The target is a DUF2470 domain-containing protein from Stackebrandtia: MSNPFTPEVIAAITRHMNHDHGEDTLLICRGVGGHPDATAATMDTFDGDGADFTATVGGSPTTLRIPWSRPLTQRAEVRPEIVRIFHESRAKLGLAD

The binder is a nanobody, which starts as: QVQLQESGGGLVQAGGSLRLSCAASAAIFRNYDMGWYRQAPGKERAAAAAAYLGGGTKAADSVKGRFTISRDNAKNTVYLQMNSLKPEDTAVYYCAATELFEPEPQYWGQGTQVTVSS

The site is mostly helical, with target His16, Met17, Asp20, Glu23 and Asp24 along one stretch, His21 in a loop among them, and Arg79, Ile82, Val83, Phe86, His87 and Arg90 along another. Numbering is sequential along each chain, not by an antibody scheme. All structures and outcomes here are a model's predictions, plausible but untested. Each round mutates the parent sequence, the best nanobody so far, and is judged against it.

## Round 1: L100W and P103D

In CDR3, Leu100 rests against target Val83 and Phe86 and hydrogen-bonds through its backbone to Arg79, while Pro103 grazes His16. Replacing both is predicted to weaken binding. The model cannot place the variant reliably; tryptophan may be too bulky here, though the aspartate could also contribute.

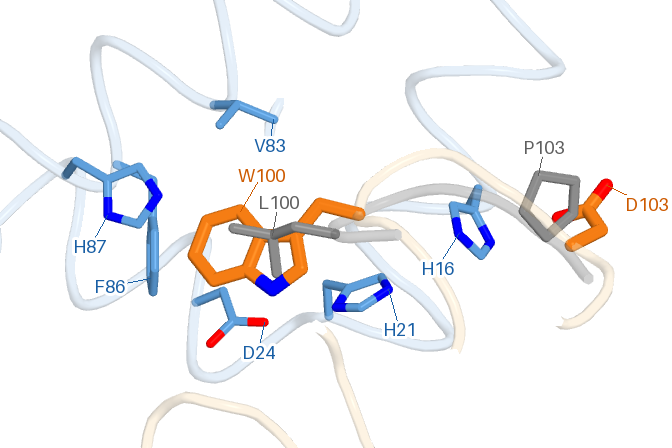
L100W and P103D laid onto the parent's pose near target His16, Val83 and Phe86, with old side chains gray, new ones orange and target residues blue. Each close-up shows one of several predicted models, with close polar atoms joined by dashes; a bond that most other predictions lack is treated as absent in the text.

## Round 2: D33H and K58T

Asp33 in CDR1 brushes target His21, and Lys58 in CDR2 forms a salt bridge with Asp20. The variant underperforms badly in silico, with no dependable pose. Threonine cannot keep that salt bridge, but its effect is inseparable from the histidine's.

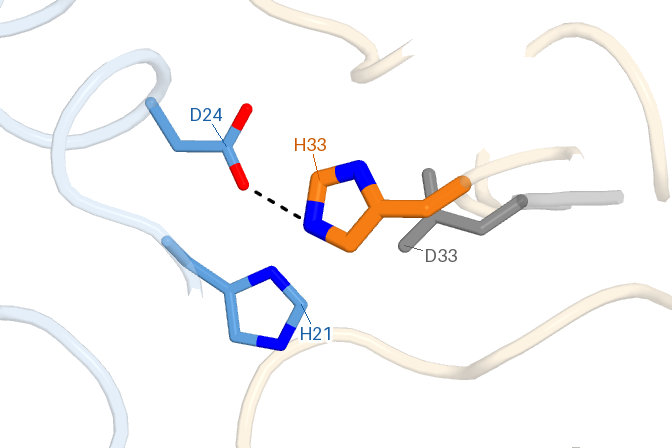
D33H beside target His21 and Asp24.

## Round 3: L53D and E99K

Leu53 in CDR2 leans on target Phe86, and Glu99 in CDR3 pairs with Arg79. The result is a large predicted loss, and the binding mode becomes uncertain. Either mutation could be responsible: one puts a carboxylate by an aromatic ring, the other a positive charge by arginine.

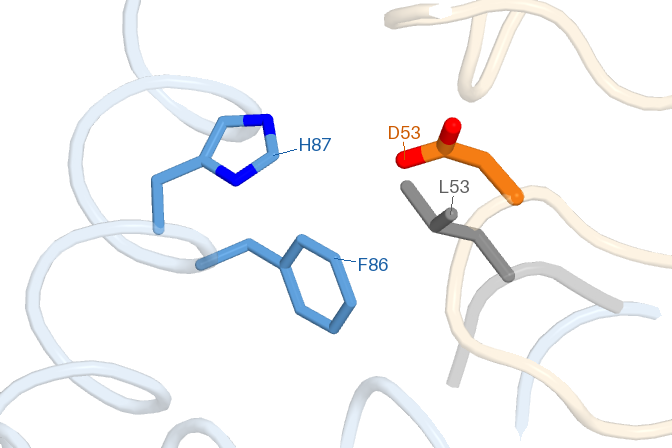
L53D near target Phe86 and His87.

## Round 4: Y52L and G55P

In CDR2, Tyr52 lies against target His21 and Gly55 skims Glu23. This pair underperforms in silico. Pro55 meets Glu23, but Leu52 hardly reaches Asp20 or His21, and the pose shifts. CDR1 gains contacts with target Val83, His87 and Asp97, while Leu100 leaves Val83 and Phe86 and Phe101 leaves His21, probably a poor trade.

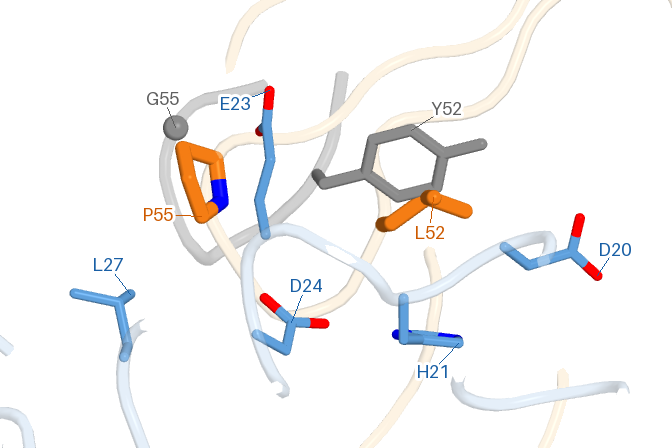
Y52L and G55P near target Asp20, His21 and Glu23.

## Round 5: N31S and L100Y

Asn31 in CDR1 only just reaches target His87, and Leu100 covers Val83 and Phe86. These mutations are predicted to weaken binding sharply. No convincing pose emerges. An aromatic at 100 again looks suspect, although it again comes with a second mutation.

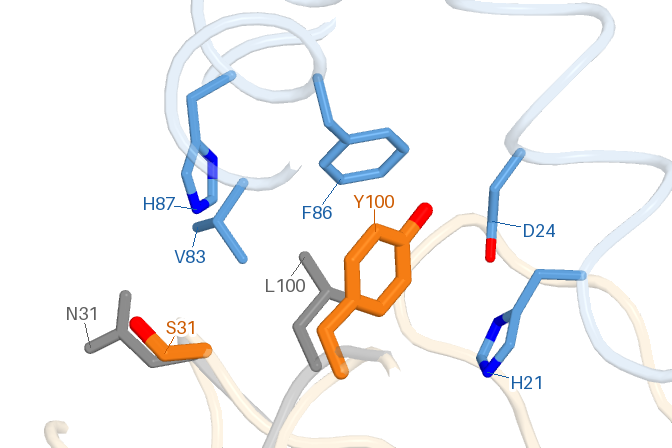
L100Y and N31S laid onto the parent's pose near target Val83, Phe86 and His87.

## Round 6: E102R

Glu102 in CDR3 lies along target Arg79, forms a salt bridge with it, and makes a backbone hydrogen bond to His16. Reversing its charge brings a predicted loss. Arg102 sits near the like-charged Arg79 without those interactions. CDR1 gains contacts, but Leu100 again loses Val83 and Phe86, and Phe101 loses His21, which may be the greater cost.

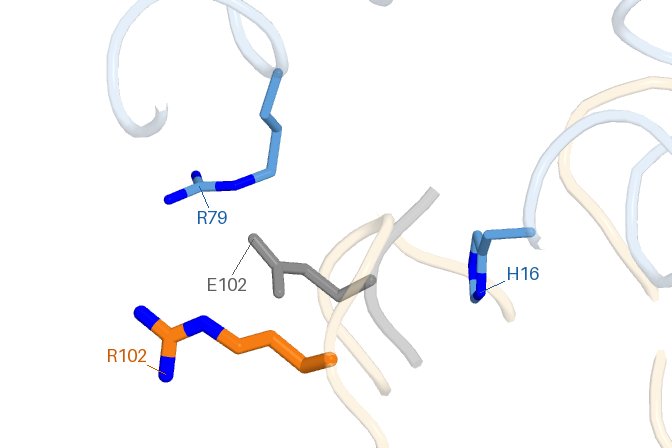
E102R beside target His16 and Arg79.

## Round 7: D33Y and F101Y

Asp33 is at the margin of target His21. Phe101 in CDR3 nestles among Met17, His21, Asp24, Ile82, Val83 and Phe86, its backbone bonded to His16. The double tyrosine variant underperforms severely in silico and cannot be placed with confidence. This largely nonpolar pocket may not accept a hydroxyl, though Tyr33 could equally be at fault.

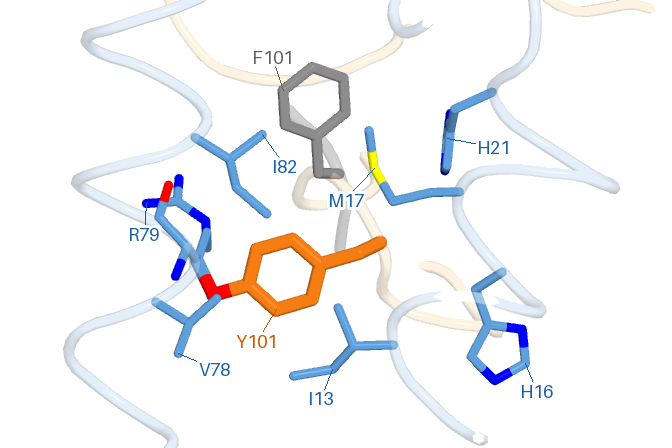
F101Y among target His16, Met17, His21 and Ile82.

## Round 8: L100P and P103G

Leu100 still contacts target Arg79, Val83 and Phe86, and Pro103 is peripheral to His16. Predicted binding is about unchanged, so the parent sequence stays. Pro100 keeps the Arg79 backbone bond and the Phe86 contact, while Gly103 makes no lasting contact. Binder Arg30 gains a salt bridge to Asp97 and Tyr52 meets Asp20, perhaps offsetting the loss of Val83.

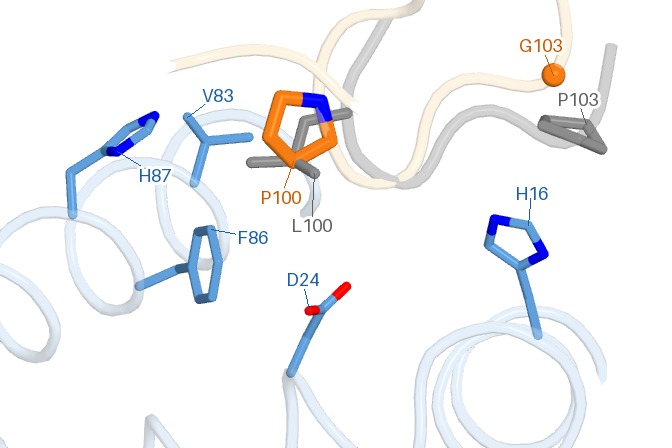
L100P and P103G near target His16, Val83 and Phe86.

## Round 9: Y52R and G56S

Tyr52 sits against target His21, and Gly56 in CDR2 makes a backbone hydrogen bond to Glu23. The pair is predicted to strengthen binding, and both mutations carry forward. Arg52 keeps the His21 contact and adds hydrogen bonds to it and to the Asp20 backbone, while Ser56 settles against Glu23. A long, positive donor plausibly suits this acidic stretch.

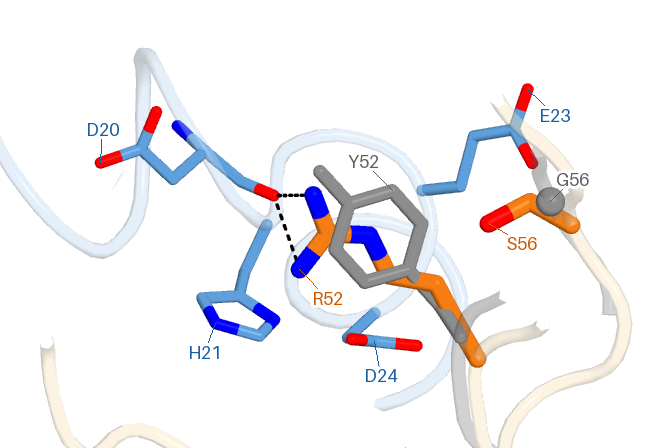
Y52R and G56S near target Asp20, His21 and Glu23.

## Round 10: L53S and E102R

Leu53 now only grazes target Phe86, His87 and Arg90, and Glu102 still pairs with Arg79. This variant outperforms in silico and becomes the parent sequence. Ser53 makes little contact. Arg102 lies along Arg79 despite the shared charge and makes a backbone bond to His16, while binder Arg30 and Asn31 engage His87. The contrast with round 6 suggests that the effect of Arg102 depends on the CDR2 sequence.

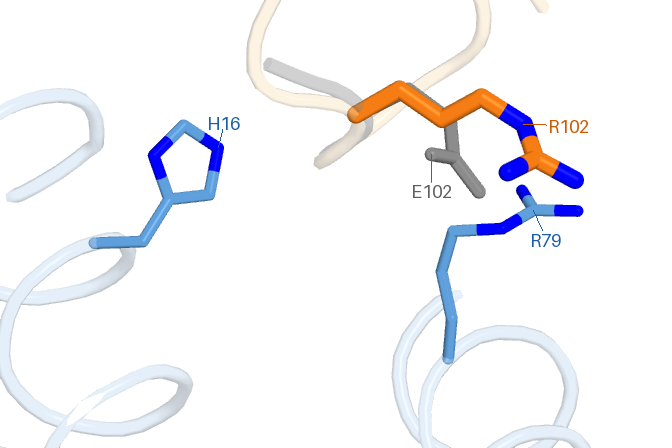
E102R with target His16 and Arg79.

## Round 11: G55R and L100I

Gly55 lightly touches target Arg90, and Leu100 remains on Val83 and Phe86. A large predicted loss follows, with no trustworthy pose. Arg55 may repel Arg90, or isoleucine's branch near the backbone may fit poorly.

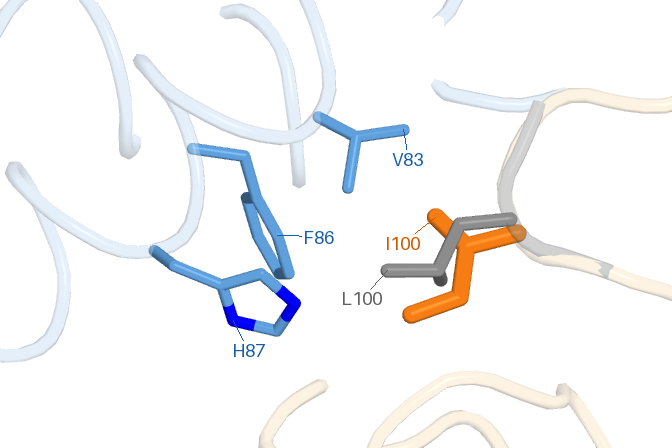
L100I near target Val83, Phe86 and His87.

## Round 12: S56H and R102E

Ser56 touches and hydrogen-bonds to target Glu23, and Arg102 contacts His16 and Arg79. The variant performs about the same in silico and is not kept. His56 holds the Glu23 contact without the hydrogen bond, Glu102 restores the Arg79 salt bridge, and binder Asp33 no longer sits near the like-charged Asp24. These effects may cancel.

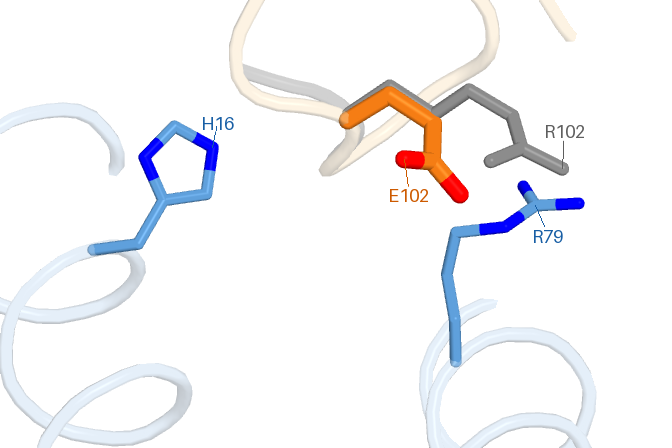
R102E beside target His16 and Arg79.

## Round 13: S53A

Ser53 makes only glancing contact with target Phe86 and Arg90. Alanine gives a predicted gain and enters the parent sequence. The contacts are the same and do not explain it; perhaps a methyl sits more easily than a hydroxyl beside the ring.

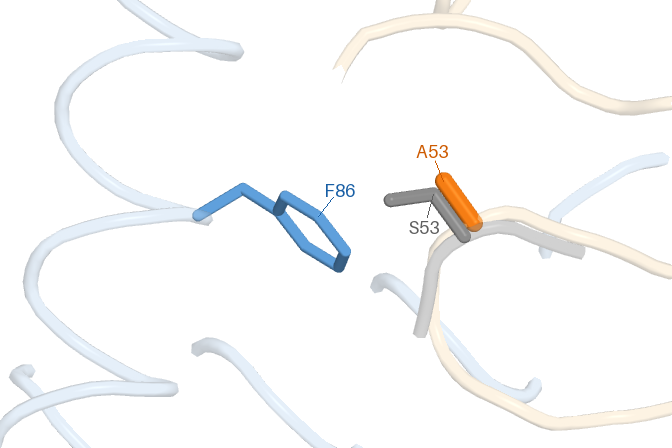
S53A beside target Phe86.

## Round 14: E99Q and P103S

Glu99 lies against target Arg79 in a salt bridge, and Pro103 brushes His16. Predicted binding hardly moves, and the parent sequence stands. Gln99 keeps only a faint contact with Arg79, and Ser103 stays marginal, so this salt bridge appears dispensable here.

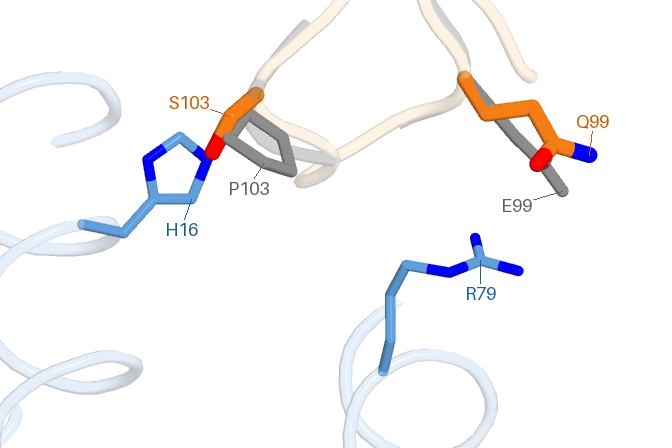
E99Q and P103S near target His16 and Arg79.

## Round 15: R102E

Arg102 runs alongside target Arg79, its backbone bonded to His16. Reverting it alone is predicted to weaken binding. Glu102 keeps both contacts and regains the salt bridge, so the contacts do not account for this parent's preference for arginine.

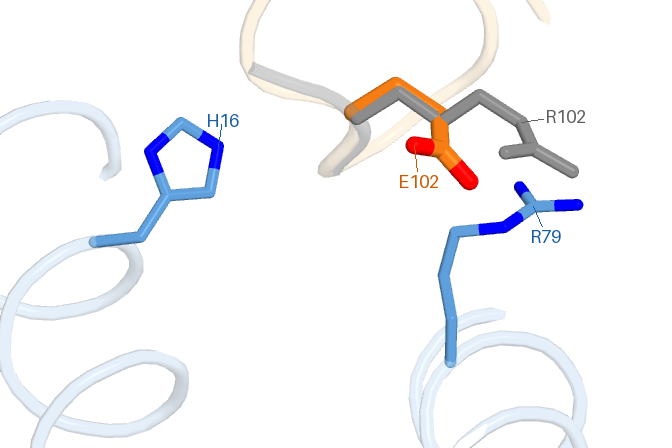
R102E with target His16 and Arg79.

## Round 16: R52S

Arg52 hydrogen-bonds to the backbone of target Asp20 and rests on His21. Serine underperforms by a wide margin in silico. It loses both interactions and merely grazes Asp24, presumably being too short. This single mutation isolates the importance of Arg52.

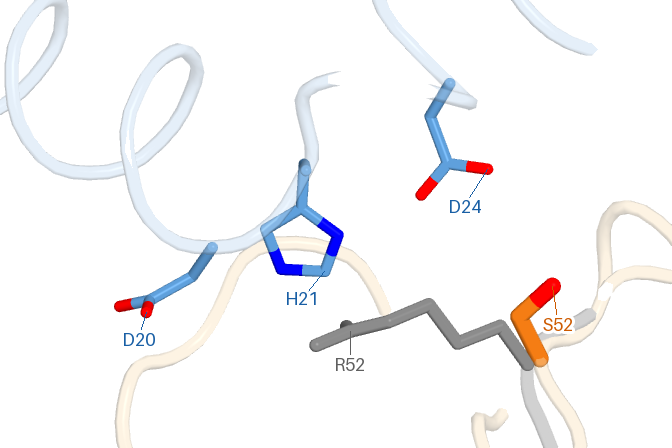
R52S near target Asp20, His21 and Asp24.

## Round 17: Y32L and G54N

Tyr32 in CDR1 has no persistent target contact, and Gly54 in CDR2 makes a backbone hydrogen bond to target Arg90. There is no clear predicted change, and neither mutation is kept. Leu32 also stays clear. Asn54 keeps the Arg90 bond, hydrogen-bonds to Glu23 and Asp24 and touches Phe86, but binder Ser56 stops resting on Glu23, possibly offsetting those additions.

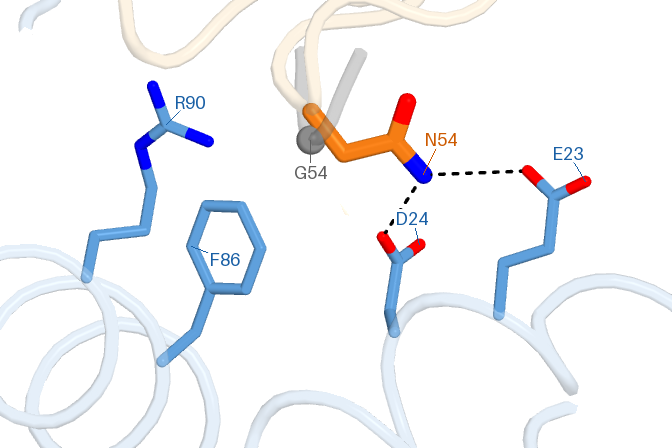
G54N among target Glu23, Asp24, Phe86 and Arg90.

## What the target wants

The best design comes from round 13 and carries Y52R, L53A, G56S and E102R. It far outperforms the start in silico, with a confidently modelled interface: QVQLQESGGGLVQAGGSLRLSCAASAAIFRNYDMGWYRQAPGKERAAAAAARAGGSTKAADSVKGRFTISRDNAKNTVYLQMNSLKPEDTAVYYCAATELFRPEPQYWGQGTQVTVSS

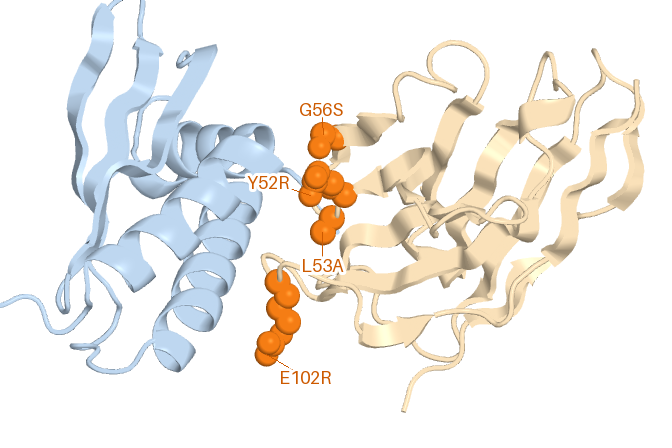
The final complex, with the target pale blue, the binder pale orange and side chains that differ from the start as orange spheres.

The predictions favor a nonpolar CDR3 core, with Phe101 in the pocket around target Met17, Ile82, Val83 and Phe86, Leu100 beside it, and backbone bonds to His16 and Arg79. In CDR2 they favor a long donor, Arg52, reaching target Asp20 and His21, a small nonpolar residue at 53, and serine at 56 against Glu23. Arginine is preferred at 102 only with the remodelled CDR2, whereas binder positions 32, 54 and 103 tolerate some change, as does 99 toward glutamine.

The clearest thing to avoid is a short side chain at 52. Aromatics or isoleucine at 100, tyrosine at 101, rings at 33, aspartate at 53, proline or arginine at 55, threonine at 58 and lysine at 99 are also suspect, though each appears only in a double mutant. Overall, the predictions favor keeping the CDR3 core seated over adding peripheral contacts or salt bridges to target Arg79.